Student: The target is a DUF2442 domain-containing protein from Senegalimassilia: MAVCSREWDIGLDVVAVCADANHTVVVTWTDGFVGRFDVASYLEHCPASWQHVLDAGYFQQVRIAETGDTIEWPEGQDVAPETLYEQAIPIDAAR

The starting design is a 92-residue minibinder: SDEEIREVAAGLPPELRAVLLRFIATLRRVARLLPRLPEDARAAVLKHLPRAAGVIRKLRARPPTEEQARYAAEKIRKYLDVAERIVEENLQ

Predicted starting complex, target first:
Amino acid sequence: MAVCSREWDIGLDVVAVCADANHTVVVTWTDGFVGRFDVASYLEHCPASWQHVLDAGYFQQVRIAETGDTIEWPEGQDVAPETLYEQAIPIDAAR
Amino acid sequence: SDEEIREVAAGLPPELRAVLLRFIATLRRVARLLPRLPEDARAAVLKHLPRAAGVIRKLRARPPTEEQARYAAEKIRKYLDVAERIVEENLQ
Repeated sequence: MAVCSREWDIGLDVVAVCADANHTVVVTWTDGFVGRFDVASYLEHCPASWQHVLDAGYFQQVRIAETGDTIEWPEGQDVAPETLYEQAIPIDAAR
Repeated sequence: SDEEIREVAAGLPPELRAVLLRFIATLRRVARLLPRLPEDARAAVLKHLPRAAGVIRKLRARPPTEEQARYAAEKIRKYLDVAERIVEENLQ
């Protein structure tokens, strides 16, 4: 049975992030959810100066944000916490 | 707004109230200092403060449990710490 959409809430933090193919990242949250997030699509809504996030060496430097609830790159690029959680595609759904 | 923050704070545990009052002070300091910041730093500061406001909006929407209140206070504090550090680092 299909599950309805996930909703971000207070208390969800990121526990792991890994850069993956096609400018995606795989993210794991404290509730156990693992999802893939399309960074290139997200950047279409960001300032043009953020496009270099997609450069291969720089993209790999993604890390858990200092605030703990999202991911970031060293120059301060990040993703809104609720967008990251709510728009990530479940990894284990492919199994 | 200041008024929304004060309304939320009135019904909350002391440590969350203290963090909300710090948020008001930070907003006022940031407003004075924004014109002096480089554009990148200004954008970074203006990103973190609305996220703190988002947590506050969720607290206003429904009363938090004690654990939710503690987590919210810690999260708001982290947003404020980051915003204040960015301001301090870019005024030197």

How does it sit on the target?

Tutor: Every structure and outcome here is a computed prediction, with nothing measured at the bench. The binder uses helices 3 and 4. On helix 3, K47 and R51 form salt bridges with target D78, while V55, K58 and L59 gather around target I10. On helix 4, Y71 and A72 also meet that isoleucine, and K75, Y79 and R85 reach the target's acidic loop residues D13, D69 and E66.

Student: The first mutant has R51K, K58W and K75H. Binder R51 contacts target D78 and P81, K58 lies against target W8 and I10, and K75 bonds to target D13, D69 and the T67 backbone. Would predicted binding be unaffected?

Tutor: No, it would drop, so the starting design stays. The mutant has no reliable placement from which to read contacts. Histidine, shorter and mostly neutral, may be a poor substitute for lysine between two aspartates, but any of the changes could be responsible.

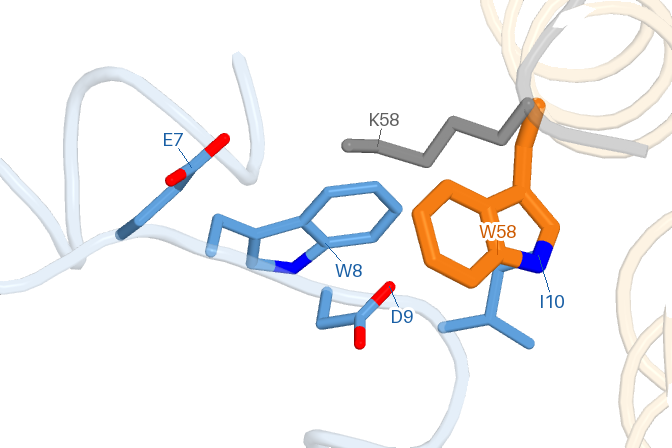
K58W is overlaid on the earlier pose near target W8 and I10, with the old side chain gray, the new one orange and target residues blue. Only one of the repeated predictions is pictured each time, with dashes for its possible hydrogen bonds; the discussion ignores those that don't recur across predictions.

Student: Should K47G, R60A and Y71K be carried forward? K47 contacts target G76 and D78, R60 has no stable contact, and Y71 rests on target I10, G11 and D13, hydrogen-bonding to the last.

Tutor: They are optional; predicted binding seems unaffected, and the starting design stays. G47 loses its contacts and K71 keeps only target G11, while binder K75 shifts toward target I10 and loses its bond to target T67. The contacts don't explain why these losses cost so little.

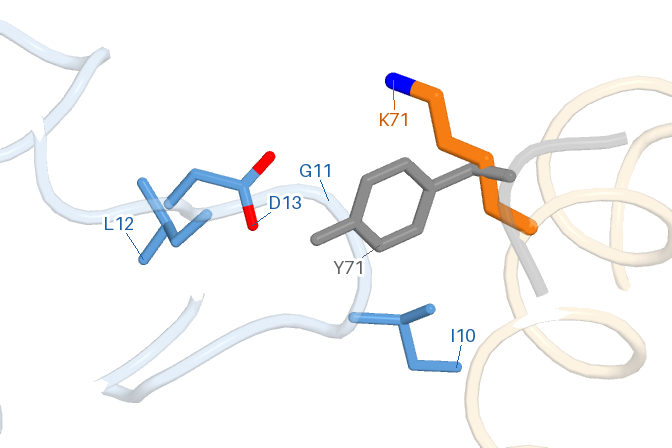
Y71K is shown with target I10, G11, L12 and D13.

Student: What's the verdict on A44S, H48R and V55I? Of the old residues, only V55 has a steady partner, target I10.

Tutor: Favorable: stronger predicted binding, making this the best design so far. R48 bonds to target D78 and the G76 backbone, taking over from binder K47, which now lies against target W50. I55 stays on target I10, S44 grazes target W50 and G76, and binder D40 gains a hydrogen bond to target S49. Arginine's reach and charge plausibly help, though its effect isn't isolated here.

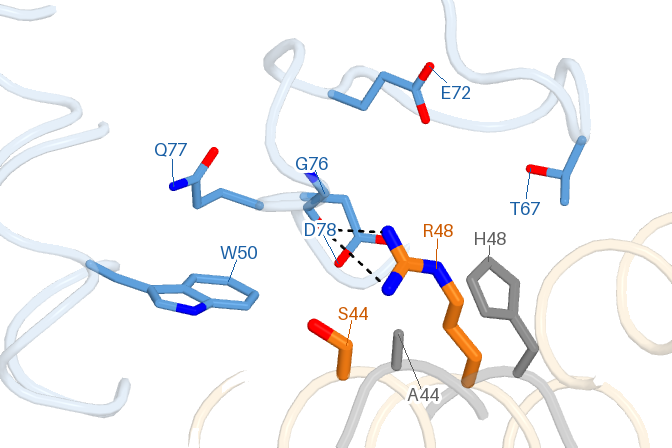
H48R and A44S are shown with target W50, G76 and D78.

Student: Now take R51N, I55M and K75Y. R51 contacts target D78, A80 and P81, I55 meets target I10, and K75 engages target D13, T67 and D69. Would predicted binding hold steady?

Tutor: No, it would fall sharply, and the changes are dropped. No dependable pose emerges. Removing two positive charges from an acidic interface is a likely cause, but the blame can't be divided.

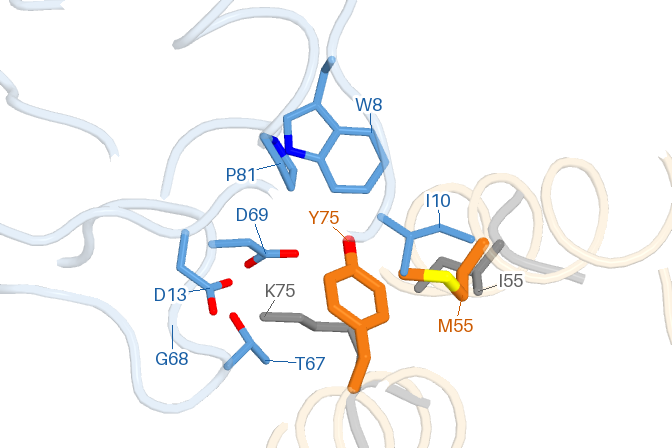
K75Y and I55M are overlaid on the earlier pose near target W8, I10, D13 and D69.

Student: A43 only brushes target P47. Should A43F go in?

Tutor: Yes; it seems to boost predicted binding, and it is kept. F43 lies against target C46, P47 and W50, so the ring probably covers a hydrophobic patch that alanine can hardly reach. Binder K47 and K58 also gain salt bridges to target D78 and D9 respectively, although K58 leaves target W8.

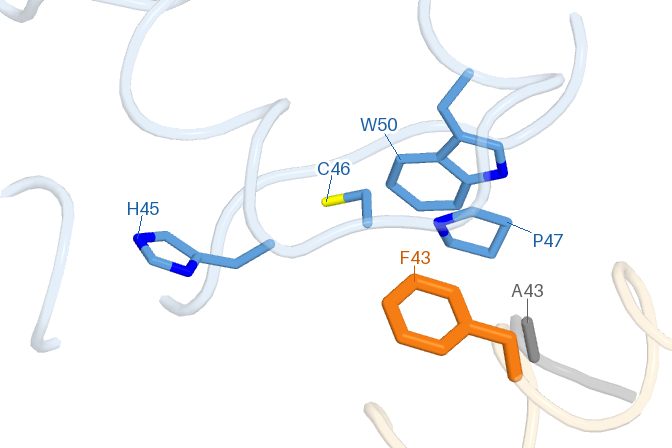
A43F is shown with target H45, C46, P47 and W50.

Student: What's the verdict on S1G, at the binder's tip, where serine has no lasting target contact?

Tutor: Favorable: predicted binding is stronger, so G1 is kept. Glycine has no partner either, and the contacts leave this gain unexplained.

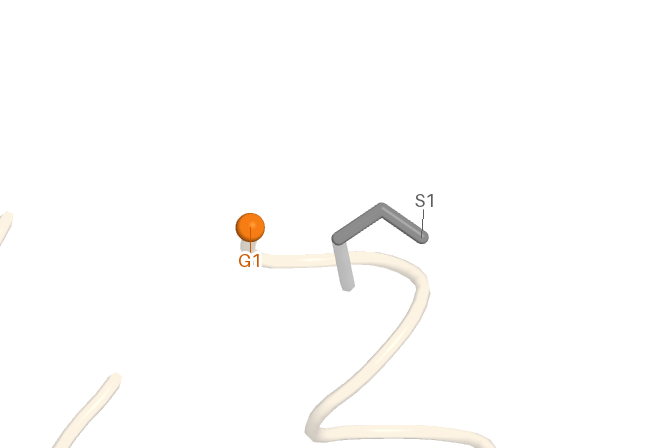
S1G is shown with no target residue close enough to draw.

Student: Binder L12 is in a loop outside the interface. Is it true that L12F would leave predicted binding alone?

Tutor: Yes, essentially, and it isn't adopted. F12 finds no target contact, so the ring presumably has nothing to add there.

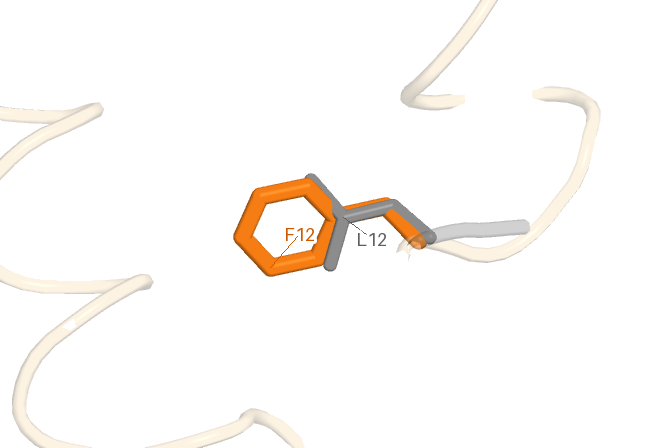
Binder L12F is shown with no target residue in range.

Student: Should E39F, F43S and R62K be adopted? E39 has no steady partner, F43 covers target C46, P47 and W50, and the binder's loop residue R62 pairs with target D9.

Tutor: No; together they seem to undermine predicted binding. None of the new residues holds a contact, and binder K47 loses its bonds to target Y42 and D78. Uncovering the hydrophobic patch probably hurts, as may losing the arginine's salt bridge.

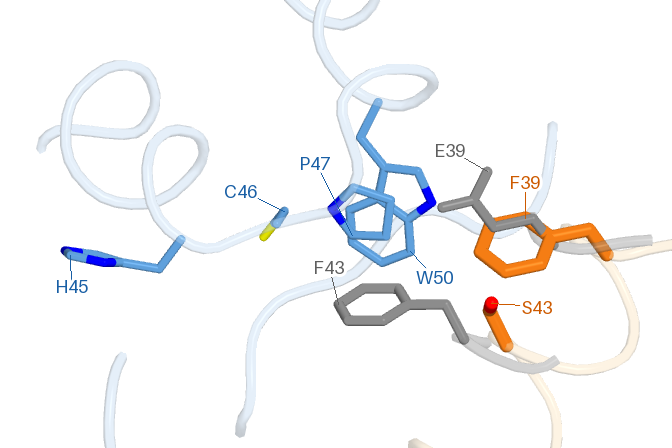
F43S and E39F are shown with target C46, P47 and W50.

Student: Y79, on helix 4, rests against target T67 and D69 and hydrogen-bonds to that aspartate. What's the verdict on Y79T?

Tutor: Very unfavorable: predicted binding is far weaker, so tyrosine stays. T79 merely skims target T67. Threonine also has a hydroxyl, but is probably too short to deliver it to the aspartate or replace the ring's packing.

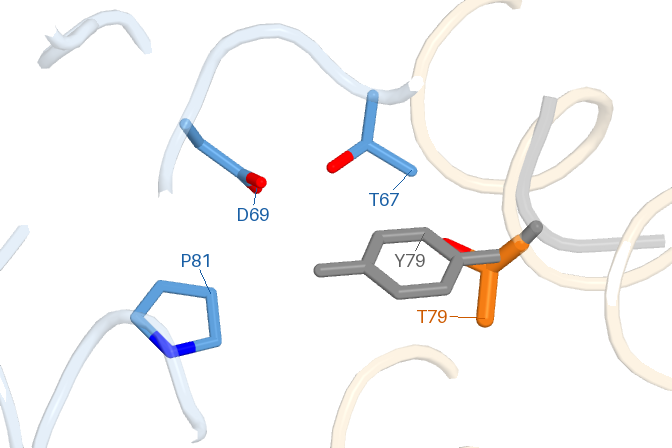
Y79T is shown with target T67, D69 and P81.

Student: Y71 lies along target I10, G11 and D13, hydrogen-bonding to D13 and the I10 backbone. Would Y71K alone leave predicted binding unaffected?

Tutor: No, it would drop, and Y71 stays. K71 only grazes target G11. Binder K75 gains a salt bridge to target D69, while K58 loses one to target D9. Tyrosine's ring and hydrogen bonds seem useful here, but the earlier mutant containing Y71K was neutral, so the cost apparently depends on the surrounding sequence.

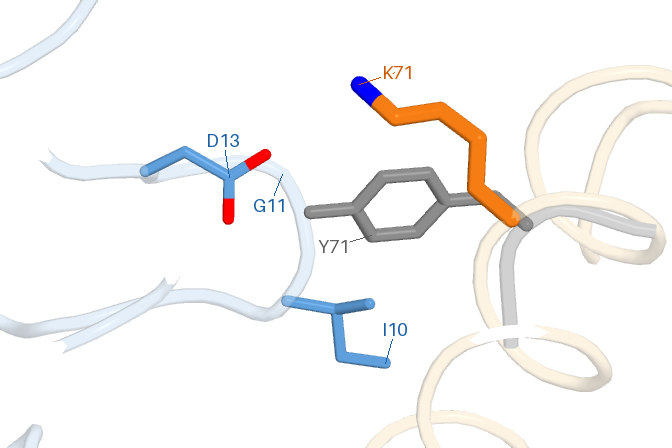
Y71K is shown with target I10, G11 and D13.

Student: R48 bonds to target D78 and the G76 backbone. Should R48L be taken up?

Tutor: No; it appears to weaken predicted binding. L48 has no steady contact, and binder K47 and K58 lose their bonds to target Y42 and D9. Leucine's side chain offers neither charge nor a hydrogen-bond donor, which suggests that arginine's polar contacts matter.

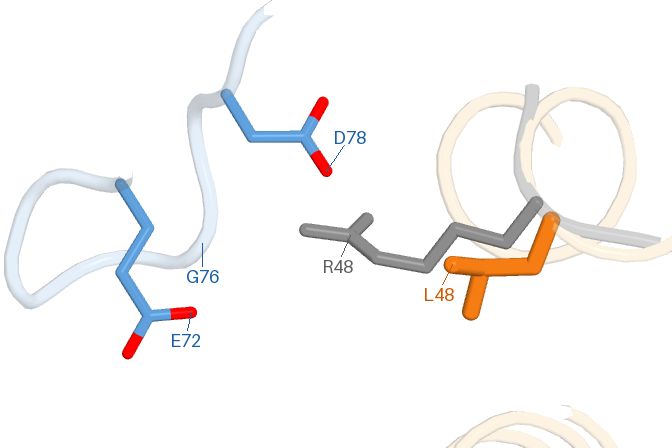
R48L is shown with target E72, G76 and D78.

Student: What's the verdict on F43L, replacing the ring that covers target C46, P47 and W50?

Tutor: Unfavorable: weaker predicted binding, so F43 remains. L43 reaches only target P47, and binder K47 again loses its bonds to target Y42 and D78. Alanine, serine and leucine all cover less of this patch, so it seems to need breadth as well as hydrophobicity.

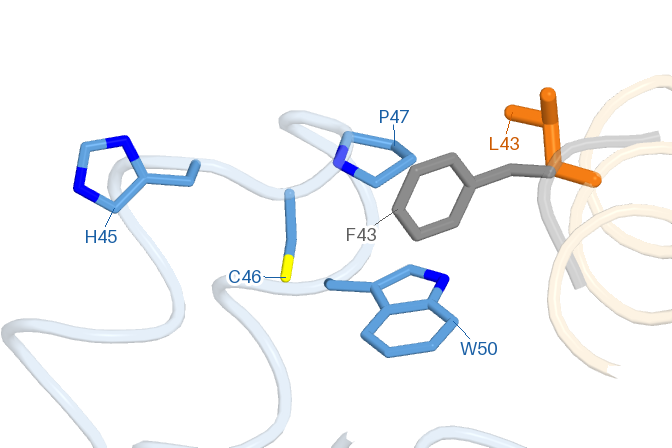
F43L is shown with target C46, P47 and W50.

Student: P50A, G54V and R60A replace helix 3 residues without steady target contacts. Is predicted binding unaffected?

Tutor: No, it rises, and all three join the best design so far. Only V54 reaches the target, lightly, at E82. Binder K47 and Y71 gain hydrogen bonds to the backbones of target D78 and L12, and Q68 meets target I10, though K58 loses its bridge to target D9. Replacing proline and glycine may steady the helix, but no single change can be credited.

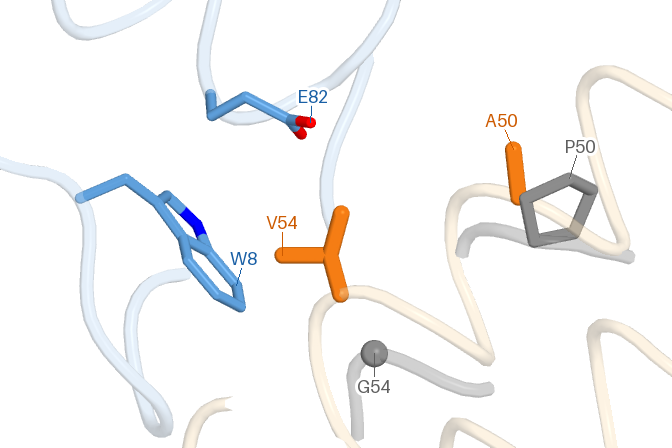
G54V and P50A are shown with target W8 and E82.

Student: S44 just brushes target W50. Should S44A go in?

Tutor: It is optional; predicted binding hardly moves, and S44 stays. A44 has no stable contact, suggesting that serine's light touch contributes little.

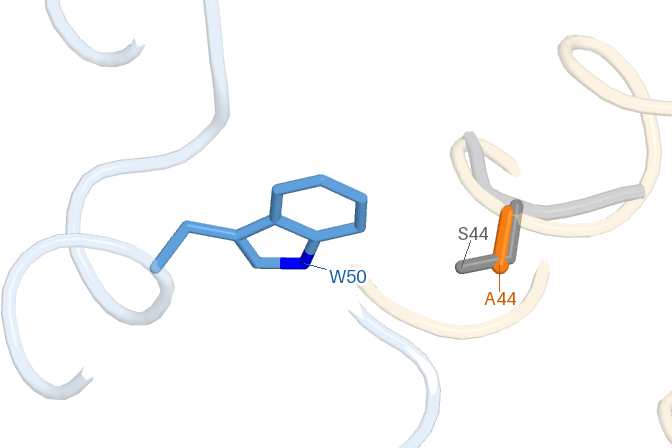
S44A is shown with target W50.

Student: What's the verdict on the binder changes E7R, R51H, A52V and E89R? Only R51 has steady contacts, pairing with target D78 and leaning on P81.

Tutor: Favorable: stronger predicted binding, and all four are kept. H51 sits against target W8 and P81 and hydrogen-bonds to target E82, while the other three stay out of contact. Binder V54 now meets target W8, and R48 settles against target D78. Histidine may suit this spot because K47 and R48 already serve the aspartate, although the other changes could contribute.

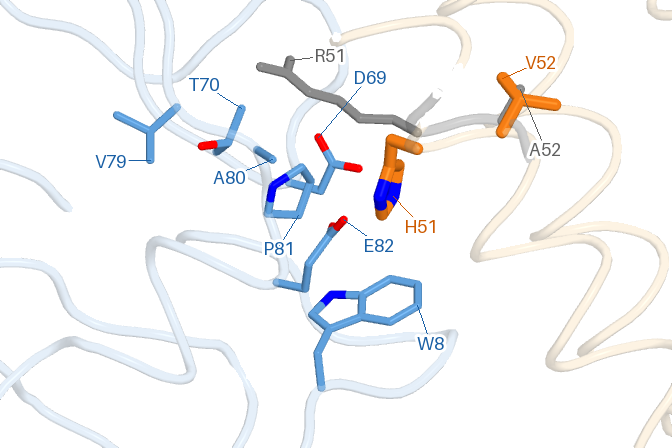
R51H and A52V are shown with target W8, A80, P81 and E82.

Student: I55 rests on target I10. Is it true that I55M would leave predicted binding as it is?

Tutor: Yes, essentially, so I55 stays. M55 touches target W8 as well as I10, without evident benefit. Either hydrophobic side chain seems adequate, which hints that methionine wasn't the main trouble when it came with R51N and K75Y.

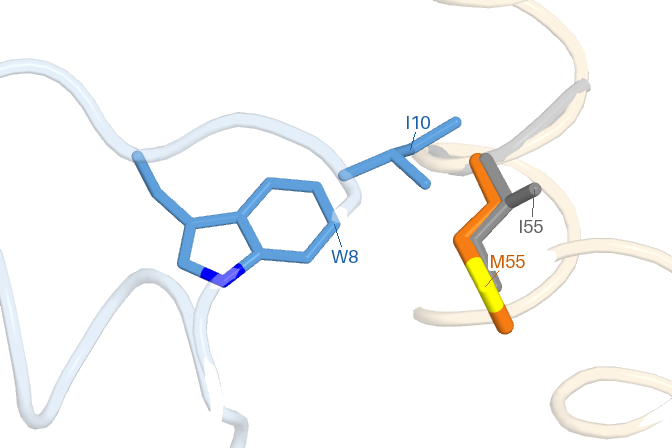
I55M is shown with target W8 and I10.

Student: Should F43L, K47E, K58A and R85V be adopted? F43 covers target C46, P47 and W50, and K47 contacts target W50 and D78. K58 engages target E7, W8 and I10, and R85 pairs with target E66.

Tutor: No; they seem to undermine predicted binding severely. L43 keeps only target P47, A58 keeps only target I10, and V85 has no partner. E47 hydrogen-bonds to target Y42 but puts a negative charge beside target D78. That repulsion probably compounds the lost packing and salt bridges.

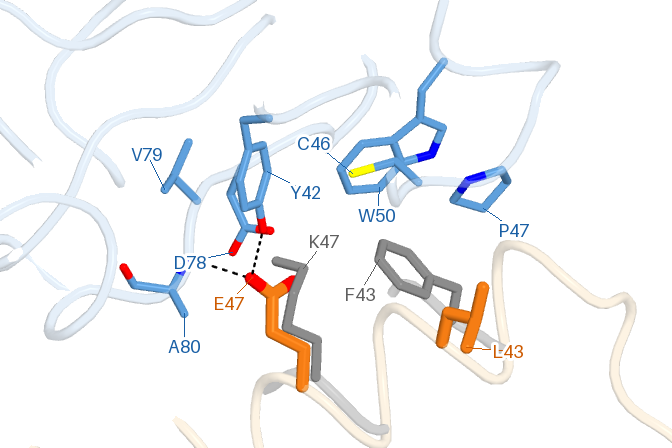
K47E and F43L are shown with target Y42, P47, W50 and D78.

Student: What's the verdict on R85L, given that helix 4 arginine's salt bridge with target E66?

Tutor: Indifferent: no real change in predicted binding, so R85 stays. L85 loses the bridge, while binder Y71 gains a hydrogen bond to the target's L12 backbone. This charge pair appears dispensable.

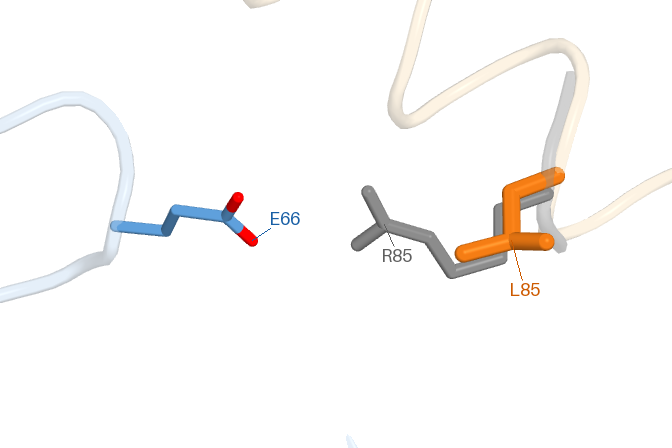
R85L is shown with target E66.

Student: Which design is best overall?

Tutor: It carries S1G, E7R, A43F, A44S, H48R, P50A, R51H, A52V, G54V, V55I, R60A and E89R. Its interface is modelled with confidence, and it is predicted to bind far better than the start: GDEEIRRVAAGLPPELRAVLLRFIATLRRVARLLPRLPEDARFSVLKRLAHVAVIIRKLAARPPTEEQARYAAEKIRKYLDVAERIVERNLQ

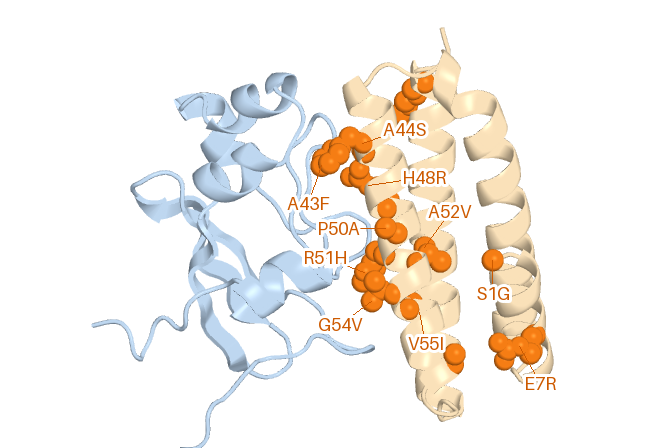
The final complex has the target in pale blue and the binder in pale orange, with side chains that differ from the start as orange spheres.

Student: So what does this target want from a binder?

Tutor: The predictions favor aromatic packing supported by positive charges. Single changes make the clearest case for tyrosine at binder position 79 against target T67 and D69, phenylalanine at 43 across target C46, P47 and W50, and arginine at 48 beside target G76 and D78. Tyrosine at 71, along target I10 to D13, is favored too, depending on context.

With less direct evidence, they favor hydrophobic side chains at binder positions 54, 55 and 59 around target W8 and I10, histidine at 51 near target E82, and lysines at 47, 58 and 75 facing the target's acidic loops. They disfavor shrinking the key aromatics, putting leucine at 48 and, probably, removing the charge at 75 or placing an acid next to target D78.